# Minibinder edits against the DAGKc domain of K06A1.6

The target was the DAGKc domain of the putative diacylglycerol kinase K06A1.6 from Caenorhabditis elegans.

Target sequence: GPSQPLLVFVNPKSGGNKGSKALHTLCWLLNPRQVFDITSLKGPKFGLEMFRKVVTQLRILVCGGDGTVGWVLSTLDNLNWPAYPPMAIMPLGTGNDLARCMGWGGVFSDEPISQLMQAILHETIVTHLDRWRIDVEP

Starting binder sequence: MILRLRRVDIYLPSLRPRVNDNIIFEDPDGELIVHTIPKIPGESDAERRARVERIVREILRERAAQ

The predicted pose of the binder on its target:
Amino acid sequence: GPSQPLLVFVNPKSGGNKGSKALHTLCWLLNPRQVFDITSLKGPKFGLEMFRKVVTQLRILVCGGDGTVGWVLSTLDNLNWPAYPPMAIMPLGTGNDLARCMGWGGVFSDEPISQLMQAILHETIVTHLDRWRIDVEP
Amino acid sequence: MILRLRRVDIYLPSLRPRVNDNIIFEDPDGELIVHTIPKIPGESDAERRARVERIVREILRERAAQ
Repeated sequence: GPSQPLLVFVNPKSGGNKGSKALHTLCWLLNPRQVFDITSLKGPKFGLEMFRKVVTQLRILVCGGDGTVGWVLSTLDNLNWPAYPPMAIMPLGTGNDLARCMGWGGVFSDEPISQLMQAILHETIVTHLDRWRIDVEP
Repeated sequence: MILRLRRVDIYLPSLRPRVNDNIIFEDPDGELIVHTIPKIPGESDAERRARVERIVREILRERAAQ
């Protein structure tokens, strides 16, 4: 059947070795051209632009903590895409509040990454989440 | 100093329905902050915005005092 393109960002420094191991495993399970070390190329912009033409079908997996998710979100803020692709989270950081709130868990488990992929592709509900920006004026 | 809050809706997959609301905001230093608040039945959008704004201002004040 038709594939849903999946774009993956990994912070390899998250959780000690956990990020690097996740990056390696995901490159093995997926096409390595879908998997990006978010610390390379000065952030997620390059990977996002490579998938610009499939935005309406795209799903994003962010592997890291709240800071990594924030980096992807702020980058998307500046791209003027017609919509934000749905995002799933693998909680690798020391702060994983968003992953916990969205049902992905607040800590990394030893569950196989292939099971996480199955959940992302087949077992999720796409929801809207309020996000607020704070603008500071002198 | 003047703080302005701008609402930005985003799409996120979830494994299950949520029972609480969450405030997601980026502080002026770029740090993503997630704060869980209760849902209030019957609350209008304007009432919710005012409540969220008060909560965010309190969080920012507490962080500035550290």

All structures and effects on binding described here are a prediction model's presumably reasonable guesses, and none was measured.

## The binder's first strand and its surroundings

The first design made two edits to the starting binder, which served as the initial template: I10→V in the first strand and R18→L in the following loop. The template had no reliable placement on the target, so neither old residue had assignable contacts. The pair was predicted to be neutral and was not kept. Trimming a hydrophobic side chain and removing a positive charge left the placement just as uncertain.

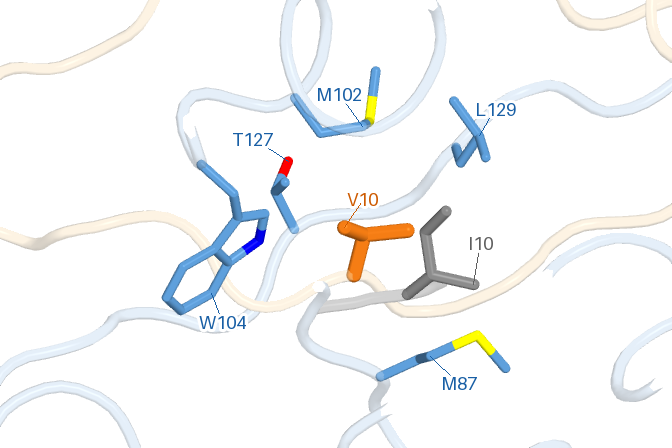
Binder edit I10→V, with the old binder laid onto the new pose, the old side chain gray, the new one orange, and target M87, M102, W104, T127 and L129 blue. These views use one predicted model apiece and draw its polar contacts as dashes; a bond that most other predictions lack is treated as absent in the text.

Next came R7→K, at a first-strand position whose partners were likewise unknown. The edit was computed to make little difference, and the template stayed. Lysine preserved the positive charge, and the binder still did not settle on a site.

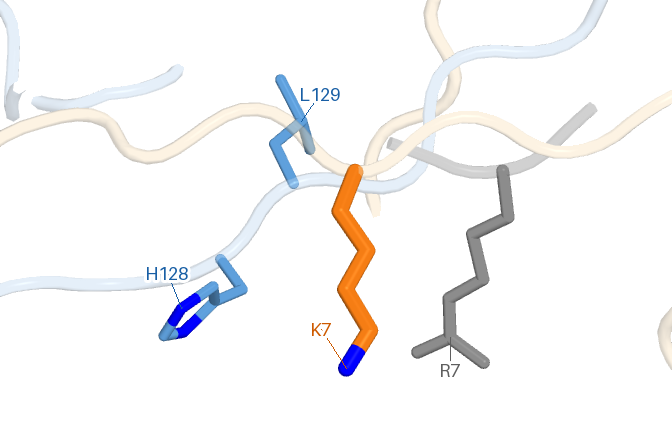
Binder edit R7→K near target H128 and L129, with the old binder laid onto the new pose.

Y11→Q in the first strand was then paired with R18→N in the loop, again at positions without dependable contacts. This design was expected neither to help nor to hurt, and was set aside. Replacing an aromatic ring and a charged group with neutral amides produced no convincing interface.

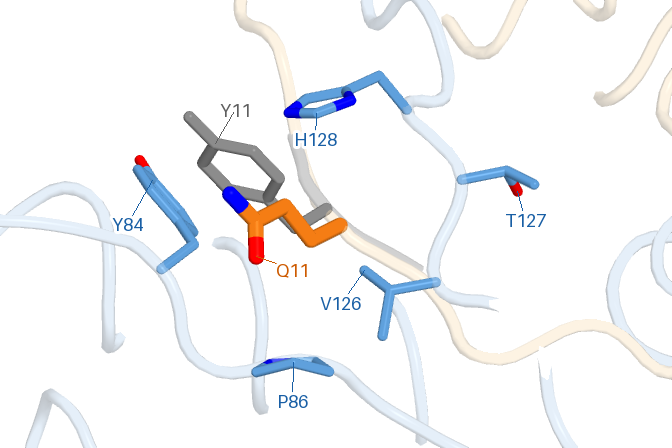
Binder edit Y11→Q with target Y84, P86, V126, T127 and H128.

L3→Y and R4→K changed neighbors early in the first strand, neither with an established partner. Together they were predicted to be deleterious and were dropped. The placement was uncertain both before and after, so contacts could not explain the decline.

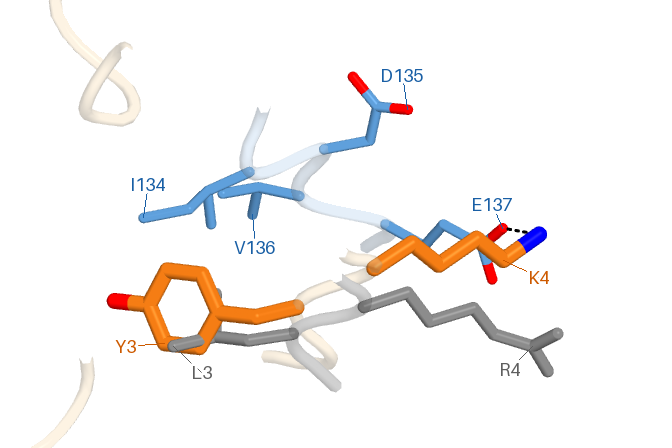
Binder edits L3→Y and R4→K with target I134, D135, V136 and E137.

I10→V returned alongside V52→M in the binder's helix, where the old valine also had no trustworthy contacts. The combination was computed to be neutral and was not adopted. As in the earlier design with V10, the binder's position remained unresolved.

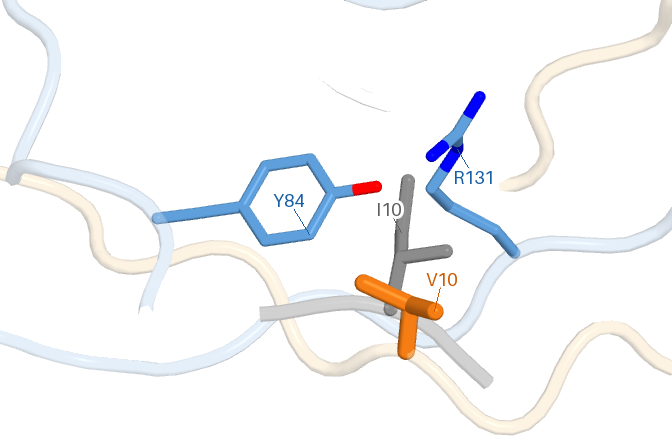
Binder edit I10→V near target Y84 and R131, with the old binder laid onto the new pose.

Y11→P and P13→M introduced a proline at one first-strand position and removed one from another, neither of which had defined contacts. The pair was predicted to boost binding, and this design became the template. The binder now had a credible placement. Its P11 rested against target Y84, P86 and H128, while its M13 lay among target R59, P86, M87, A88, I120 and T124. Both formed backbone hydrogen bonds with target M87, and the M13 backbone also bonded to target W104. Methionine plausibly filled a largely hydrophobic pocket while restoring the backbone NH that proline lacks, though this design could not divide the credit between the edits.

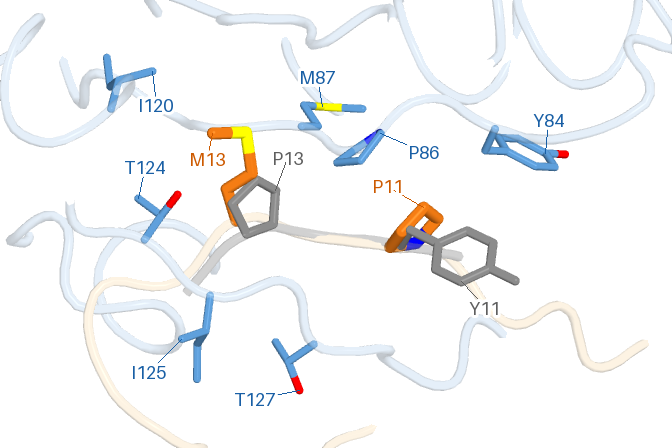
Binder edits Y11→P and P13→M with target Y84, P86, M87, I120, T124, I125 and T127.

M13→T alone replaced the methionine lying against target P86, M87, A88, I120 and their neighbors. It was expected to hurt, and M13 was retained. With threonine, the binder could no longer be placed reliably. Because threonine also has a backbone NH, removing the original proline was apparently insufficient, and the long, nonpolar side chain probably mattered.

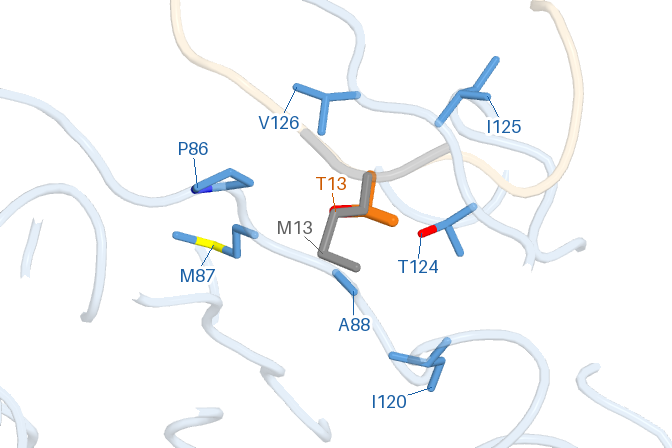
Binder edit M13→T with target P86, M87, A88, I120, T124, I125 and V126.

## Around target D97, W104 and the W132 strand

V34→H altered a residue in the binder's third strand that touched D97 and L98 on a target helix. The edit was predicted to be harmless but offered no advantage, so valine stayed. Histidine kept both contacts and added a hydrogen bond to target D97. Elsewhere, binder L15 gained contact with target V107 and F108, while binder I10 lost target L129. Such shifts may have balanced out, and a new hydrogen bond often merely replaces one with water.

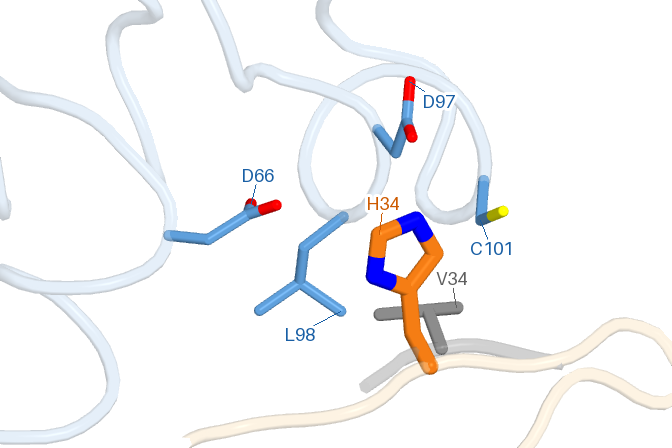
Binder edit V34→H with target D66, D97, L98 and C101.

The next design combined R6→T in the first strand with I23→H in the second. Binder R6 had paired through its backbone with target R133, bringing like charges together, and binder I23 had only grazed target D130 and W132. The design was computed to be favorable and became the template. T6 preserved the backbone pairing without the positive charge, while H23 settled against target D130 and W132 and hydrogen-bonded to the latter. Binder E26 also gained backbone bonds with target W132 and I134. Reduced repulsion, a closer fit and extended strand pairing could all have contributed, but neither edit was tested alone.

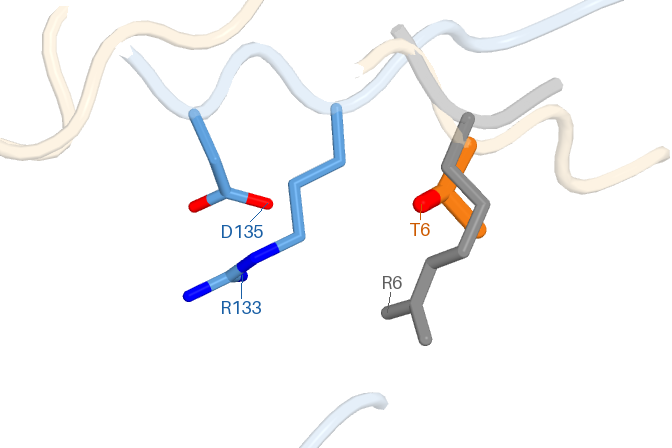
Binder edit R6→T with target R133 and D135.

L15→R and P28→Q both fell in binder loops. L15 had touched target W104 and F108 and shared a backbone bond with target M102, whereas P28 had scarcely reached target I134. The predicted effect was neutral, leaving the template unchanged. R15 kept the backbone bond, lay against target G103 and W104, and formed a salt bridge with target E111. Q28 hydrogen-bonded to target S74. These polar gains were perhaps offset by losses, including the salt bridge between binder R4 and target E137.

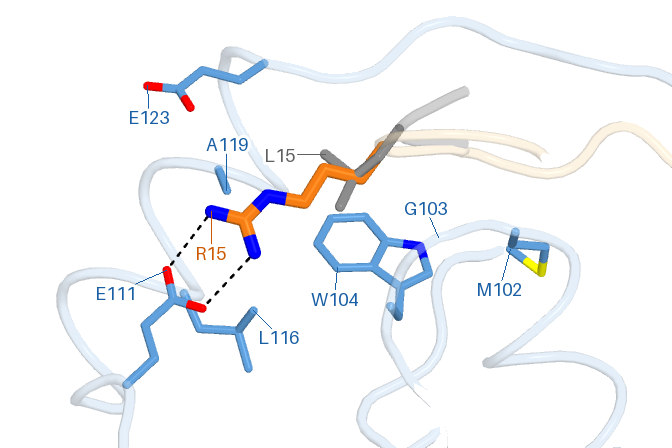
Binder edit L15→R with target M102, G103, W104, E111, L116, A119 and E123.

L3→P in the first strand came with E26→R in the second. Binder L3 had only brushed target I134, D135 and V136. Binder E26, although near the like-charged target D77, had formed a salt bridge with target R131 and backbone bonds with target W132 and I134. The pair was predicted to diminish binding sharply and was discarded. P3 remained peripheral. R26 gained a hydrogen bond to target S74, but lost the salt bridge and backbone bonds and put a positive charge beside target R131. The charge reversal was a likely cause, although proline might also have disturbed its strand, since binder I2 lost its backbone bond with target E137.

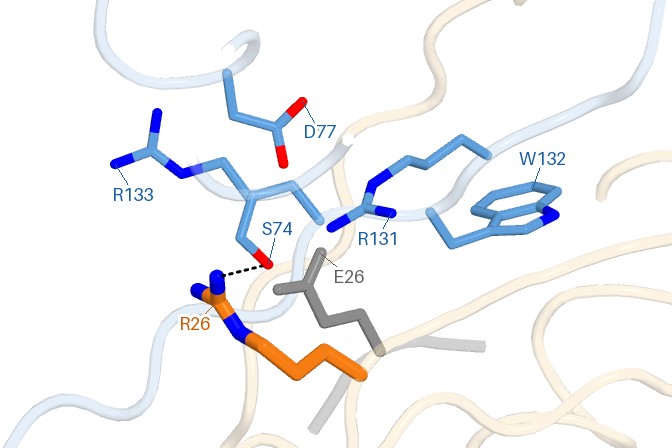
Binder edit E26→R with target S74, D77, R131, W132 and R133.

## The surface around target M102 and L129

L12→W and S14→F placed aromatic rings in the first strand. Binder L12 had nestled against target M87, M102 and L129, and binder S14 had hydrogen-bonded to the backbone of target M102. The design was computed to be unfavorable and was not kept. W12 additionally reached target V69, L73 and L98, while F14 exchanged the serine's bond for contact with target M102, T127 and L129. Both kept their backbone pairing, but binder H23 lost its contact with target D130 and its hydrogen bond to target W132. The added bulk may have shifted the neighboring strand, outweighing the extra local contact.

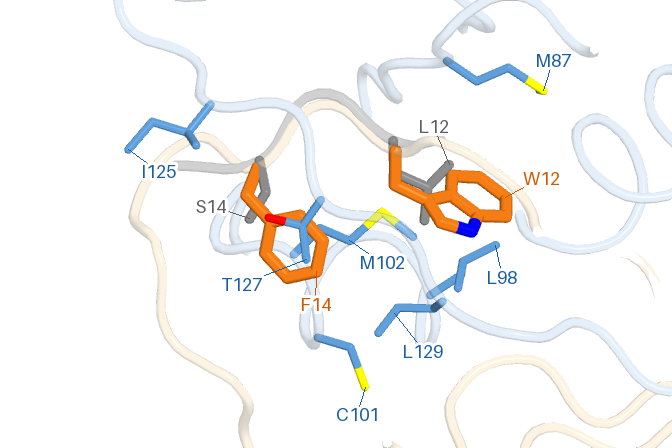
Binder edits L12→W and S14→F with target M87, L98, C101, M102, I125, T127 and L129.

N22→V changed a second-strand asparagine that lay against target C101 and L129. This single edit was predicted to be strongly beneficial and was carried into the template. Valine retained those partners and added target M102. Nearby, binder L12 gained contact with target L98, binder S14 with target M102, and binder P11 with target H128. A compact hydrophobic side chain probably suited this nonpolar patch better than an amide, which is costly to bury without hydrogen bonds. Valine's preference for strands may also have helped.

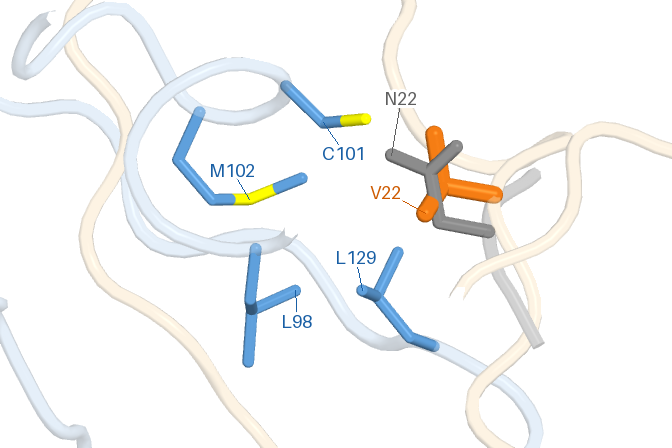
Binder edit N22→V with target L98, C101, M102 and L129.

## Along the target strand from T127 to E137

L12→H was combined with E26→Y. Binder L12 had sat among target M87, L98, M102 and L129, and in this template binder E26 had formed salt bridges with target R131 and R133. The pair was predicted to be very harmful, and the template stood. H12 added a hydrogen bond to target T127 but lost target M87 and L98. Y26 kept its backbone pairing and spread against target G70, L73, S74 and both arginines, without the salt bridges. Binder P11 also lost its backbone bond with target M87. Polarity in a hydrophobic site, lost charge pairing, or both could have been responsible.

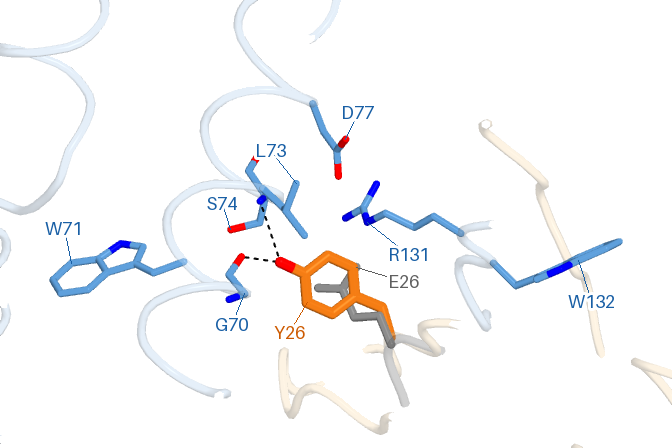
Binder edit E26→Y with target G70, W71, L73, S74, D77, R131 and W132.

I2→P changed the start of the first strand, where isoleucine had made only a backbone hydrogen bond with target E137. The edit was expected to leave binding about the same and was not adopted. Proline retained that bond and also leaned against target E137. The position probably tolerated the change because it engaged the target mainly through its backbone.

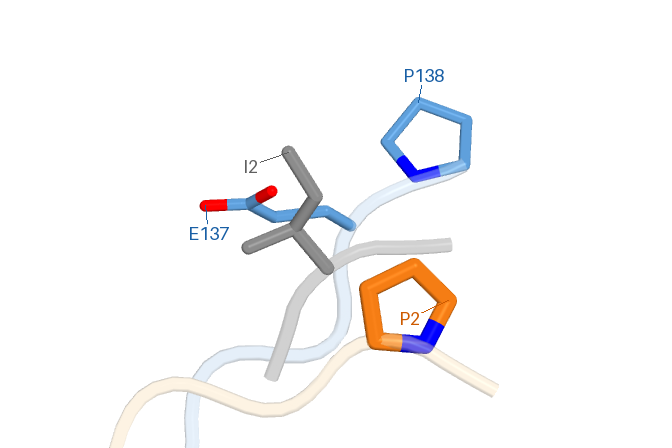
Binder edit I2→P with target E137 and P138.

## The interface as a whole

The best design carried R6→T, Y11→P, P13→M, N22→V and I23→H. It had a confidently modelled interface and was predicted to bind far better than the starting binder.

Final binder sequence: MILRLTRVDIPLMSLRPRVNDVHIFEDPDGELIVHTIPKIPGESDAERRARVERIVREILRERAAQ

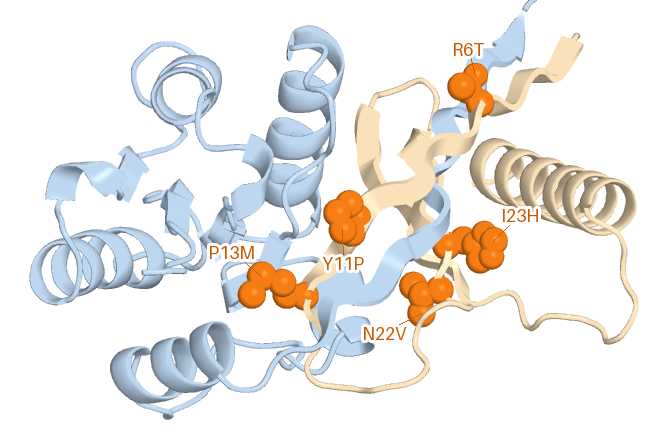
The whole final complex, with the target pale blue, the binder pale orange, and side chains that differ from the start as orange spheres.

The predictions favored a binder whose first strand paired with the target backbone from I125 to E137, with its second strand bonding to target D130, W132 and I134. The clearest side-chain preferences came from single edits: a long, nonpolar methionine at binder position 13, reaching toward target A88 and I120, and a compact, hydrophobic valine at position 22, against target C101, M102 and L129.

Paired edits gave more tentative support to proline at binder position 11, an uncharged residue at 6 beside target R133, and histidine at 23 against target W132. They also favored keeping leucine at binder position 12, a small serine at 14, and an acidic residue at 26 facing target R131 and R133. Added polar contacts at binder positions 15, 28 and 34 brought no predicted gain. The predictions disfavored a short polar residue at 13 and, in the combinations tried, bulky aromatics at 12 and 14, histidine at 12, and loss of the negative charge at 26.